# Editing a minibinder against a Corynebacterium DUF3263 protein

A proline set within a helix was the most distinctive residue of the site on this target, a DUF3263 domain-containing protein from Corynebacterium. With a nearby leucine and alanine, it formed a small nonpolar patch bordered by arginines and glutamates. Every structure and every effect on binding described here was computed, not measured.

Target sequence: MSQLSEHDKAILELEKKRFVQSGRKEEAIRSLGTTPVRYYQRLNELIDLPLAAEREPLLIARLRRLRERRS

Starting minibinder, 80 residues: PTIEELLEIIPEKVKPVLPLGRALGPKYRKRVEHFLRIVSKNLAEAAQIEDPGEKKLHVEDIVDFAELVKRQLERAKAAQ

Computed backbone of the complex, before any changes:
């Protein structure tokens, strides 16, 4: 319960990369064995998960700030 | 903002965290110590980045993190 899955960790590692072209990111997402819809659904959950913030404090801070700017 | 301007913002976000942690009590001491280690480590890492664009992005991430933690502690204090 209090552990990130290997899939969750892979999502976080992929988010640390910067993609110029969105097609390149979609290819990377599918290479994780998932789809963009499922990927972003889980990412949104991870952004609010304390374990994710513990593992990737700077990434989560950035993602939460970007979410705030969209609203 | 420039890298220099961003680096000047970081102390502004970090400076209030220590007294906020003291005011919140001993259970927050470990969190404040961890926060300071993360900031210090990432500033050292940013200093080693040669590419100015990449360095700026890393420094911006440090600012975002420091602001997040400062706000979290401010909210915790307001709730007491």
């Amino acid at each position: 319960m209090s552990q990130l899955s290997e899939h969750d960790k892979a999502i976080l590692e992929l988010e640390k990369k910067r993609f110029v072209q969105s097609g390149r990111k979609e290819e990377a997402i599918r290479s994780l064995g998932t789809t963009p819809v499922r990927y972003y659904q889980r990412l949104n959950e991870l952004i609010d998960l304390p374990l994710a913030a513990e593992r990737e404090p700077l990434l989560i801070a950035r993602l939460r700030r970007l979410r705030e700017r969209r609203s | 903002p420039t890298i220099e301007e961003l680096l000047e913002i970081i102390p502004e976000k970090v400076k209030p965290v220590l007294p906020l942690g003291r005011a919140l009590g001993p259970k927050y001491r470990k969190r404040v110590e961890h926060f300071l280690r993360i900031v210090s480590k990432n500033l050292a890492e940013a200093a080693q980045i040669e590419d100015p664009g990449e360095k700026k992005l890393h420094v911006e991430d440090i600012v975002d993190f420091a602001e997040l933690v400062k706000r979290q502690l401010e909210r915790a204090k307001a709730a007491q």

The binder laid its second and third helices against the patch, made of target Pro57, Leu58 and Ala61. A script chose the edits, and each mutant was made from and compared with the reference, meaning the best design so far. Residues belong to the binder unless marked as the target's.

## p.Asp61Glu, p.Phe65Glu, p.Leu68Phe and p.Gln72Asp

These edits fell on helix 3. Asp61 had touched target Leu58 and formed a salt bridge with target Arg62, while Phe65 covered the patch. Leu68 had rested on target Ala61 and Arg64, and Gln72 grazed that arginine.

The mutant's predicted engagement with the target faded sharply. No reliable bound arrangement emerged. Placing a carboxylate on a nonpolar patch was a plausible cause, though the other edits may have contributed.

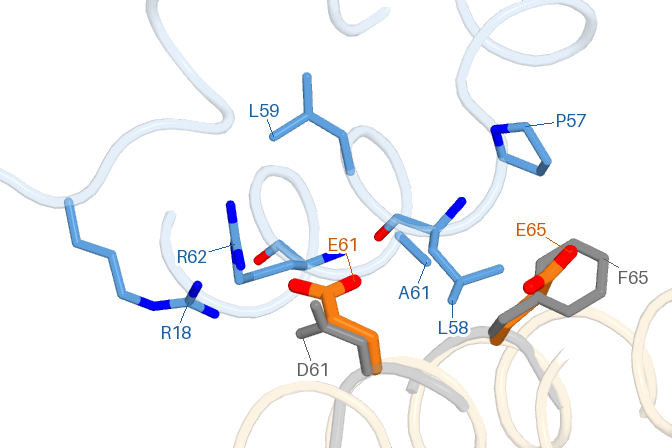
Edits p.Asp61Glu and p.Phe65Glu are laid onto the earlier pose near target Pro57, Leu58, Ala61 and Arg62, with old side chains gray, new ones orange and target residues blue. Throughout, dashed lines are the polar contacts of just the one model drawn; some don't hold up in repeat predictions, and the text doesn't count them.

## p.Asp61Leu and p.Phe65Leu

Leucine replaced both Asp61, the partner of target Arg62, and Phe65, the ring over the patch.

This binder was predicted to stick far worse than the reference. Its position on the target was uncertain. Leucine cannot form a salt bridge and offers less surface than phenylalanine, so either loss could have mattered.

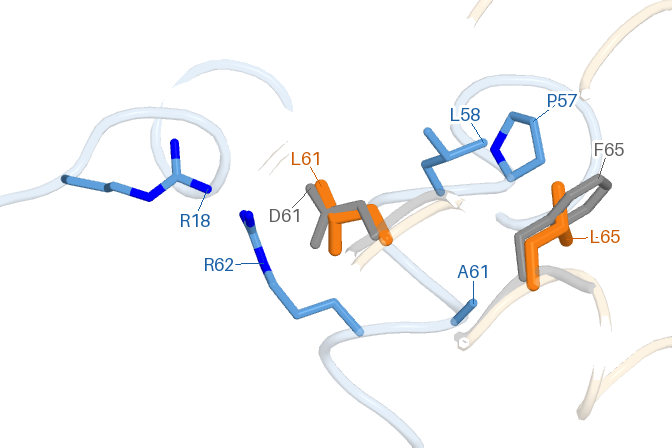
Edits p.Asp61Leu and p.Phe65Leu are overlaid on the earlier pose beside target Pro57, Leu58, Ala61 and Arg62.

## p.Ile38Leu and p.Phe65Leu

Ile38 on helix 2 and Phe65 on helix 3 had both leaned on target Pro57.

The modelled complex bound much less tightly than the reference, and its contacts could not be trusted. Both edits preserved nonpolar character, which suggested that the patch was sensitive to side-chain shape.

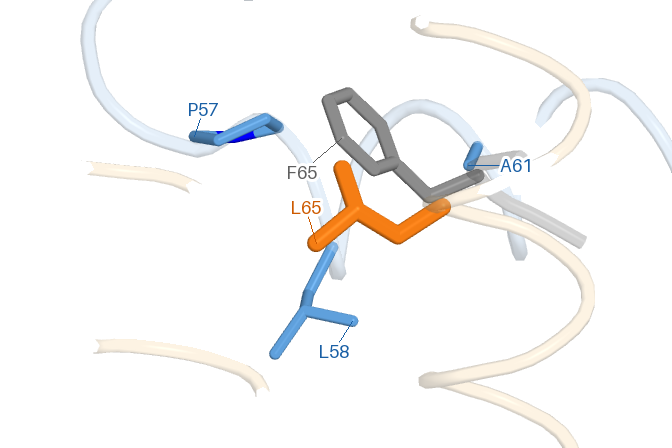
Edit p.Phe65Leu is shown with target Pro57, Leu58 and Ala61.

## p.Leu57Glu, p.Asp61Glu, p.Leu68Phe and p.Gln72Val

Leu57 had lain against target Arg18, a loop residue, and Asp61 had paired with target Arg62. Leu68 had met target Ala61 and Arg64, with Gln72 just reaching the latter.

This mutant was expected to bind far less tightly than the reference. It had no dependable pose, although Phe65 was intact. The longer acid at 61 or the bulkier ring at 68 may have fitted poorly, but neither was tested alone.

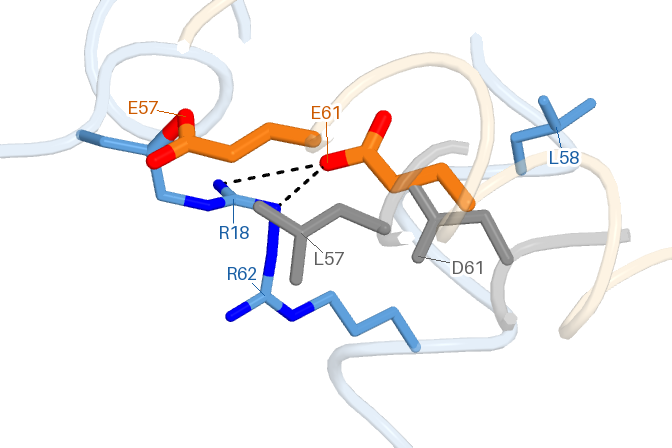
Edits p.Asp61Glu and p.Leu57Glu appear with target Arg18, Leu58 and Arg62.

## p.Leu57Phe and p.Asp64Leu

Leu57 had touched target Arg18. Asp64, also on helix 3, had sat against target Ala61 and Arg65, forming a salt bridge with the arginine.

With these edits included, the binder was predicted to underperform the reference. Phe57 reached target Arg18 and Arg62, and Asp51 gained a salt bridge with target Arg18. However, Leu64 made no lasting contact, and Arg71 came close to the similarly charged target Arg65. Giving up a salt bridge without replacement packing at 64 may have outweighed the gains.

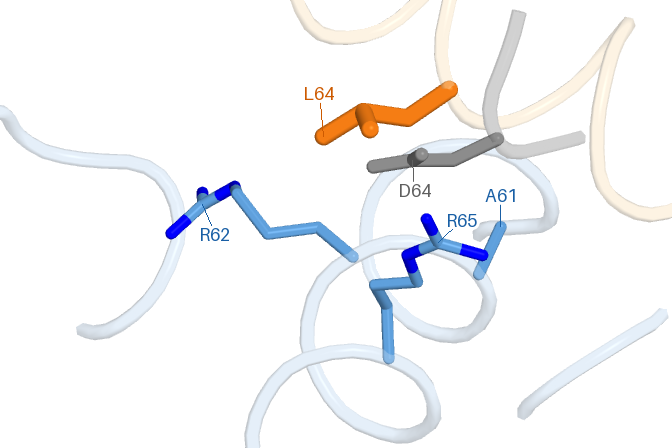
Edit p.Asp64Leu is drawn with target Ala61, Arg62 and Arg65.

## p.Leu57Arg, p.Asp61Glu, p.Phe65Arg and p.Leu68Ile

Along helix 3, Leu57 had met target Arg18, Asp61 had bridged to target Arg62, Phe65 had covered the patch, and Leu68 had touched target Ala61 and Arg64.

With these swapped in, the design ended up a much weaker predicted binder, lacking a credible docked position. Arginine at 65 was a likely culprit, since it brought positive charge to a nonpolar spot already bordered by arginines.

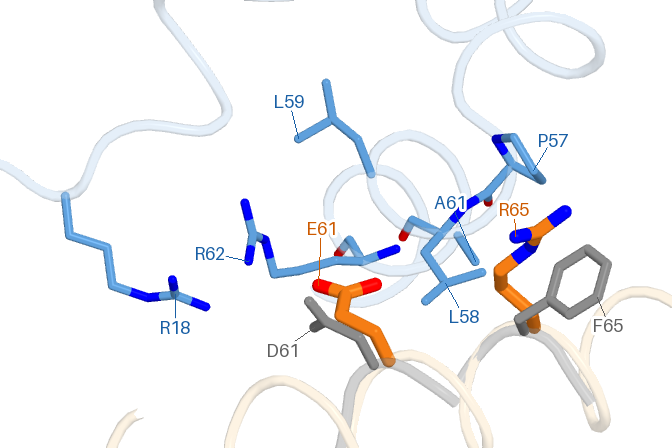
Edits p.Asp61Glu and p.Phe65Arg are placed on the earlier pose near target Pro57, Leu58, Ala61 and Arg62.

## p.Asp64Val

This edit removed the acid that had touched target Ala61 and paired with target Arg65.

Predicted engagement with the target intensified, and the mutant became the reference. Val64 kept the packing against both residues without the salt bridge. A compact nonpolar group probably suited the alanine and the arginine's hydrocarbon stem, while avoiding the cost of stripping water from a carboxylate.

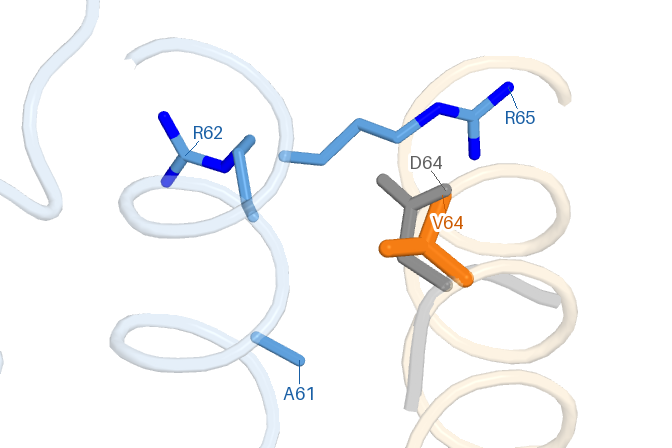
Edit p.Asp64Val is shown with target Ala61, Arg62 and Arg65.

## p.Val64Met

Methionine replaced the valine lying against target Ala61 and Arg65.

The binder bearing it was predicted to stick far worse than the reference, and could not be placed reliably. Together with the earlier leucine, this suggested that being nonpolar was insufficient at 64, where longer side chains apparently fitted less well than valine.

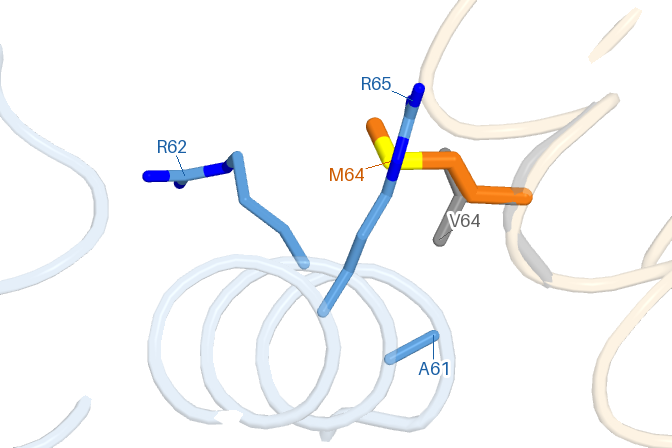
Edit p.Val64Met is shown with target Ala61, Arg62 and Arg65.

## p.Pro16Ala, p.His34Phe, p.Ser40Ala and p.Leu57Arg

Pro16 on helix 1 and His34 and Ser40 on helix 2 had made no persistent target contact. Leu57 had rested on target Arg18.

The modelled complex bound more tightly than the reference, and all four edits were carried forward. Phe34 now lay on target Glu54 and Pro57, while Arg57 stayed against target Arg18 despite their like charges. The new ring plausibly extended coverage of the patch, and the alanines may have steadied their helices, but no single edit could be credited.

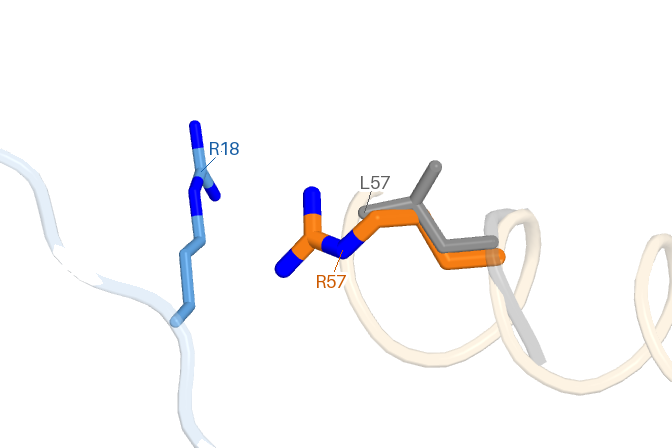
Edit p.Leu57Arg appears with target Arg18.

## p.Arg57Tyr

Tyrosine replaced the arginine that had lain alongside target Arg18.

The mutant was expected to bind less tightly than the reference. Tyr57 only brushed target Arg18, so lost packing probably cost more than relief from repulsion returned. Arginines can stack despite their charges, and such a pair need not be a flaw.

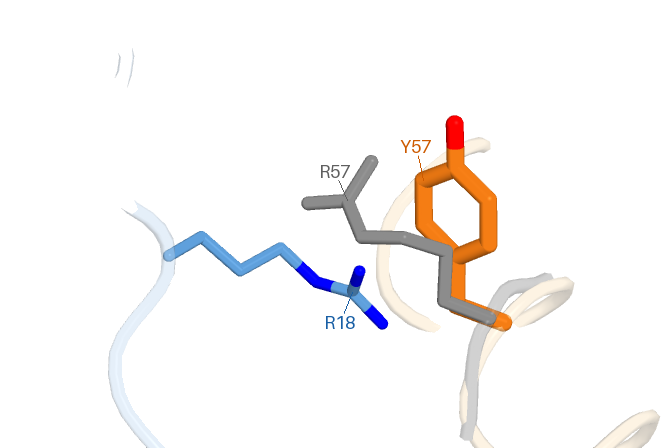
Edit p.Arg57Tyr appears with target Arg18.

## p.Asn42Ile and p.Val64Thr

Asn42 on helix 2 had touched target Leu58, and Val64 had met target Ala61 and Arg65.

Carrying this pair, the binder was predicted to fall far short of the reference. No trustworthy pose was available to explain why. Threonine resembles valine in shape but adds a hydroxyl, and isoleucine might have crowded target Leu58, so either edit could have been responsible.

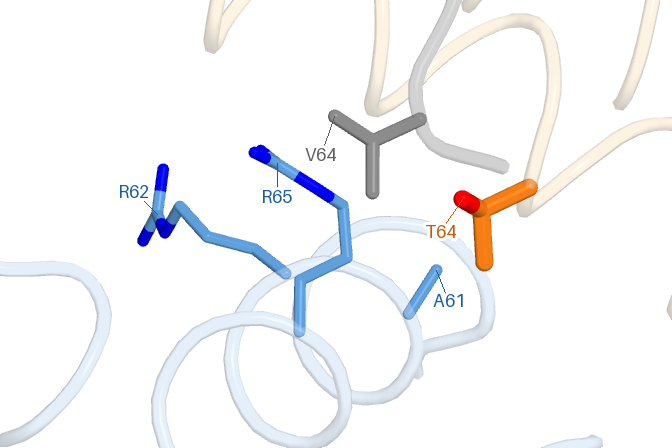
Edit p.Val64Thr is drawn with target Ala61, Arg62 and Arg65.

## p.Ile62Ala, p.Val64Ala, p.Phe65Leu and p.Arg71His

Ile62 had grazed target Leu58, Val64 and Phe65 had flanked target Ala61, and Arg71, further along helix 3, had formed a salt bridge with target Glu68.

These swaps left a far weaker predicted binder, with no settled placement. Shrinking three nonpolar side chains while removing a charge pair probably took away too much support.

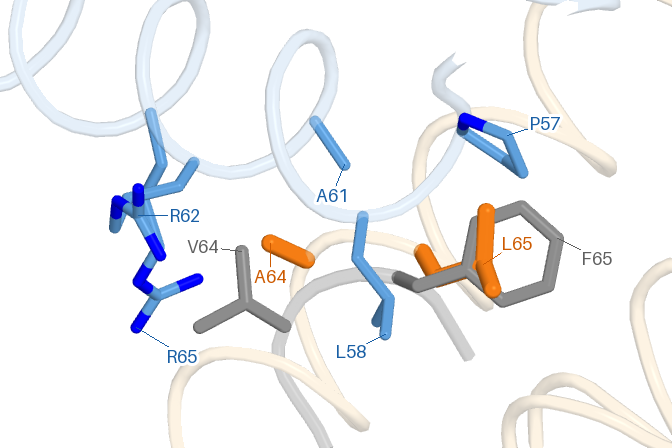
Edits p.Phe65Leu and p.Val64Ala are shown with target Pro57, Leu58, Ala61 and Arg65.

## p.Phe34Ser, p.Asp61Tyr, p.Phe65Tyr and p.Arg71Tyr

Phe34 and Phe65 had shared target Pro57, while Asp61 and Arg71 had bridged to target Arg62 and Glu68, respectively.

Computed engagement fell steeply, and the bound geometry was unresolved. The edits removed the binder's side of both salt bridges and made both phenylalanine positions more polar, any of which might have hurt.

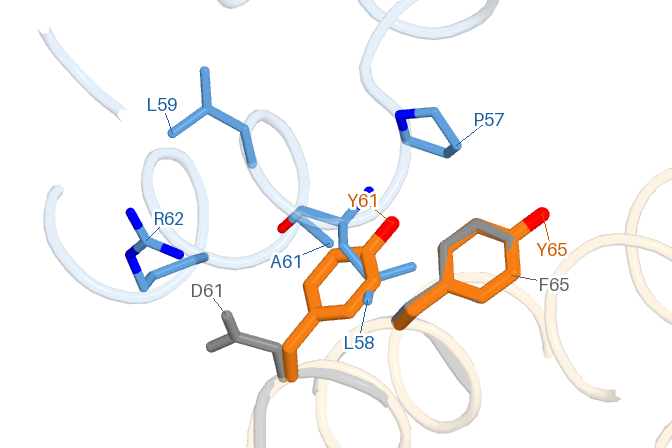
Edits p.Phe65Tyr and p.Asp61Tyr are laid onto the earlier pose with target Pro57, Leu58, Ala61 and Arg62.

## p.Phe34Trp, p.Arg57Lys, p.Asp61Gly and p.Arg71Glu

Phe34 had touched target Glu54 and Pro57, and Arg57 had met target Arg18. Asp61 and Arg71 had supplied the salt bridges.

This binder was predicted to hold on far worse than the reference, and gave no reliable contacts. Glycine may have loosened helix 3 as well as abandoning target Arg62, and Glu71 could have repelled target Glu68.

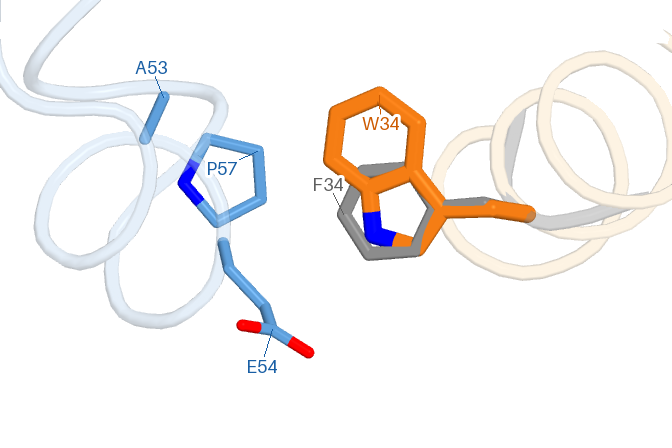
Edit p.Phe34Trp is overlaid on the earlier pose beside target Ala53, Glu54 and Pro57.

## p.Lys41Glu and p.Glu45Lys

These edits exchanged charges one turn apart on helix 2, where neither residue had been in steady touch with the target.

The modelled complex bound more tightly than the reference, and both edits were kept. Glu41 and Lys45 likewise made no lasting target contact, so the contacts did not explain the gain. Longer-range electrostatics or helix stability might have contributed.

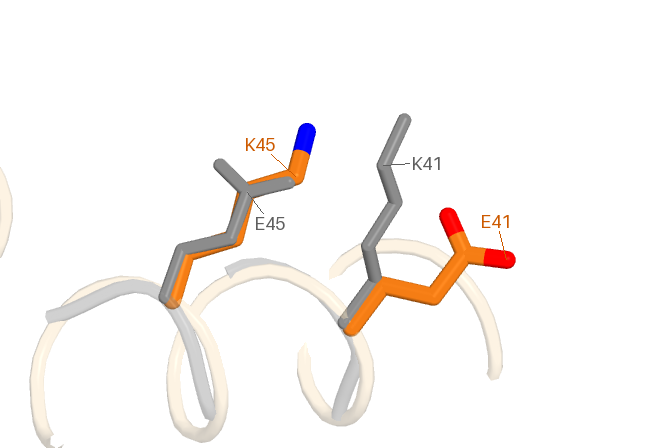
Edits p.Lys41Glu and p.Glu45Lys are shown, with no target residue near enough to draw.

## p.Ile38Val, p.Arg57Gly, p.Phe65Leu and p.Gln72Ser

Ile38 and Phe65 had pressed on the patch, Arg57 had lain against target Arg18, and Gln72 had skimmed target Arg64.

The mutant was expected to bind much less tightly than the reference, and its pose was uncertain. Every edit shortened a side chain, probably thinning the interface. All mutants containing p.Phe65Leu had fared similarly, which cast suspicion on that edit without isolating it.

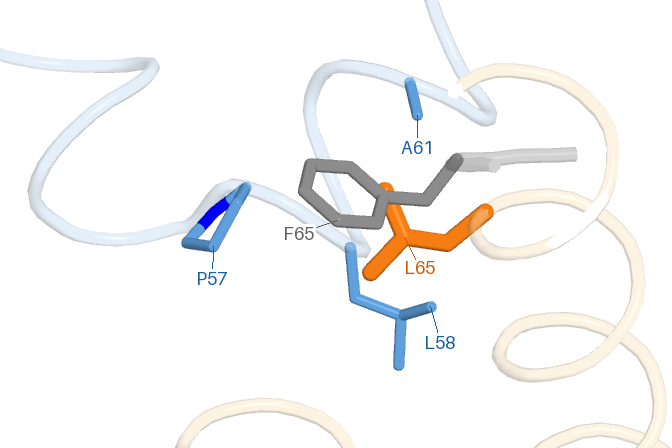
Edit p.Phe65Leu is drawn beside target Pro57, Leu58 and Ala61.

## p.Phe34Arg and p.Val64Asp

In the current reference, Phe34 rested on target Pro57, and Val64 on target Ala61 and Arg65.

With both charges included, the binder was predicted to underperform the reference. Arg34 formed a salt bridge with target Glu54 and a hydrogen bond to its backbone, Asp64 again paired with target Arg65, and Leu68 regained target Arg64. Yet position 34 no longer covered target Pro57, and Phe65 lost target Ala61. The added polar contacts, which compete with water, apparently did not repay the lost nonpolar packing.

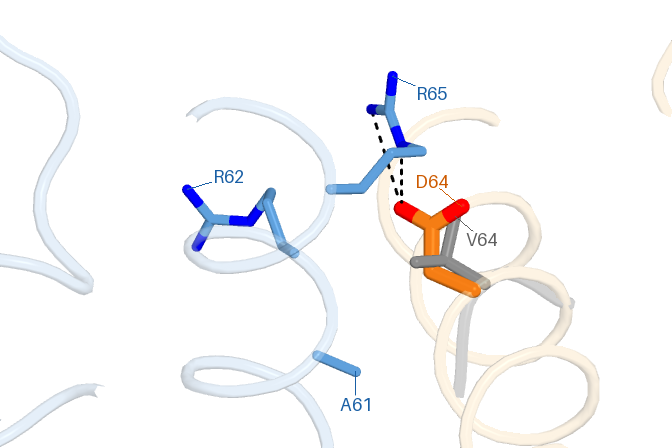
Edit p.Val64Asp is shown with target Ala61, Arg62 and Arg65.

## p.Glu67Arg and p.Lys77Leu

Glu67 and Lys77, both on helix 3, had made no sustained contact with the target.

After these swaps, predicted binding ended up about level with the reference, and the edits were not kept. Neither new residue engaged the target, which probably explained the tolerance.

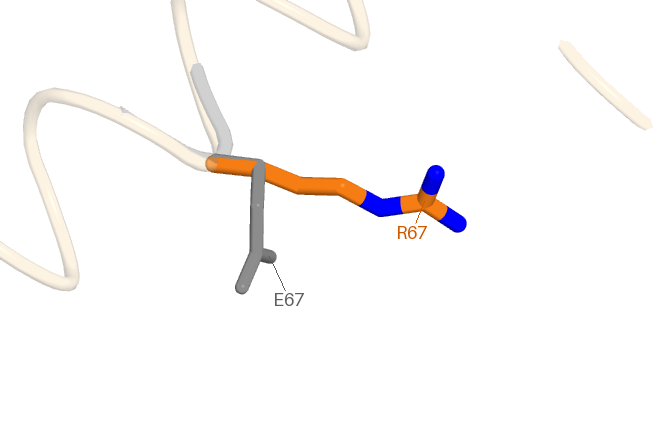
Edit p.Glu67Arg is shown, with no target residue near enough to draw.

## The edits carried forward

The best design combined p.Pro16Ala, p.His34Phe, p.Ser40Ala, p.Lys41Glu, p.Glu45Lys, p.Leu57Arg and p.Asp64Val. It was predicted to bind far better than the starting design, and its interface was modelled with confidence.

Final sequence: PTIEELLEIIPEKVKAVLPLGRALGPKYRKRVEFFLRIVAENLAKAAQIEDPGEKKRHVEDIVVFAELVKRQLERAKAAQ

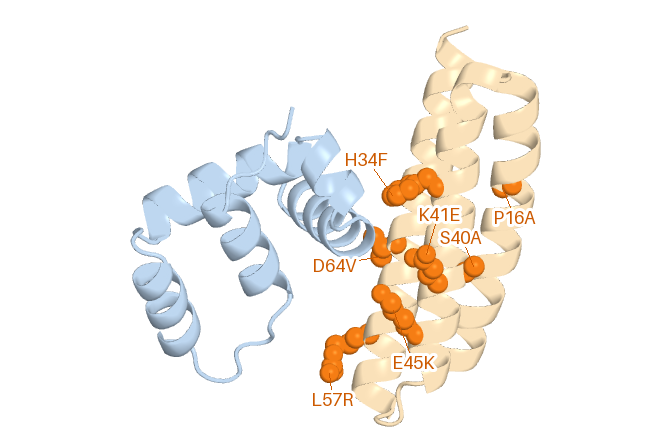
The whole final complex is shown with the target pale blue, the binder pale orange and side chains that differ from the start as orange spheres.

## What the target wanted from a binder

The predictions favored closely fitted nonpolar cover over target Pro57, Leu58 and Ala61. Phe65 spanned that patch, with Phe34 and Ile38 on the proline, Leu68 on the alanine and the polar Asn42 against the leucine. At 64 they favored compact valine, which beat both aspartate and methionine in single-edit comparisons.

Around the rim, the favored design kept an acid at 61 for target Arg62 and an arginine at 71 for target Glu68. At 57, arginine against target Arg18 did better than tyrosine. Every mutant that altered Asp61, Phe65 or Arg71 was predicted to bind far worse, although each carried other edits too.

The predictions therefore argued against shrinking Phe65 or making it polar, lengthening the side chain at 64, disturbing the salt bridges at 61 and 71, or trading coverage of the patch for extra charge pairs.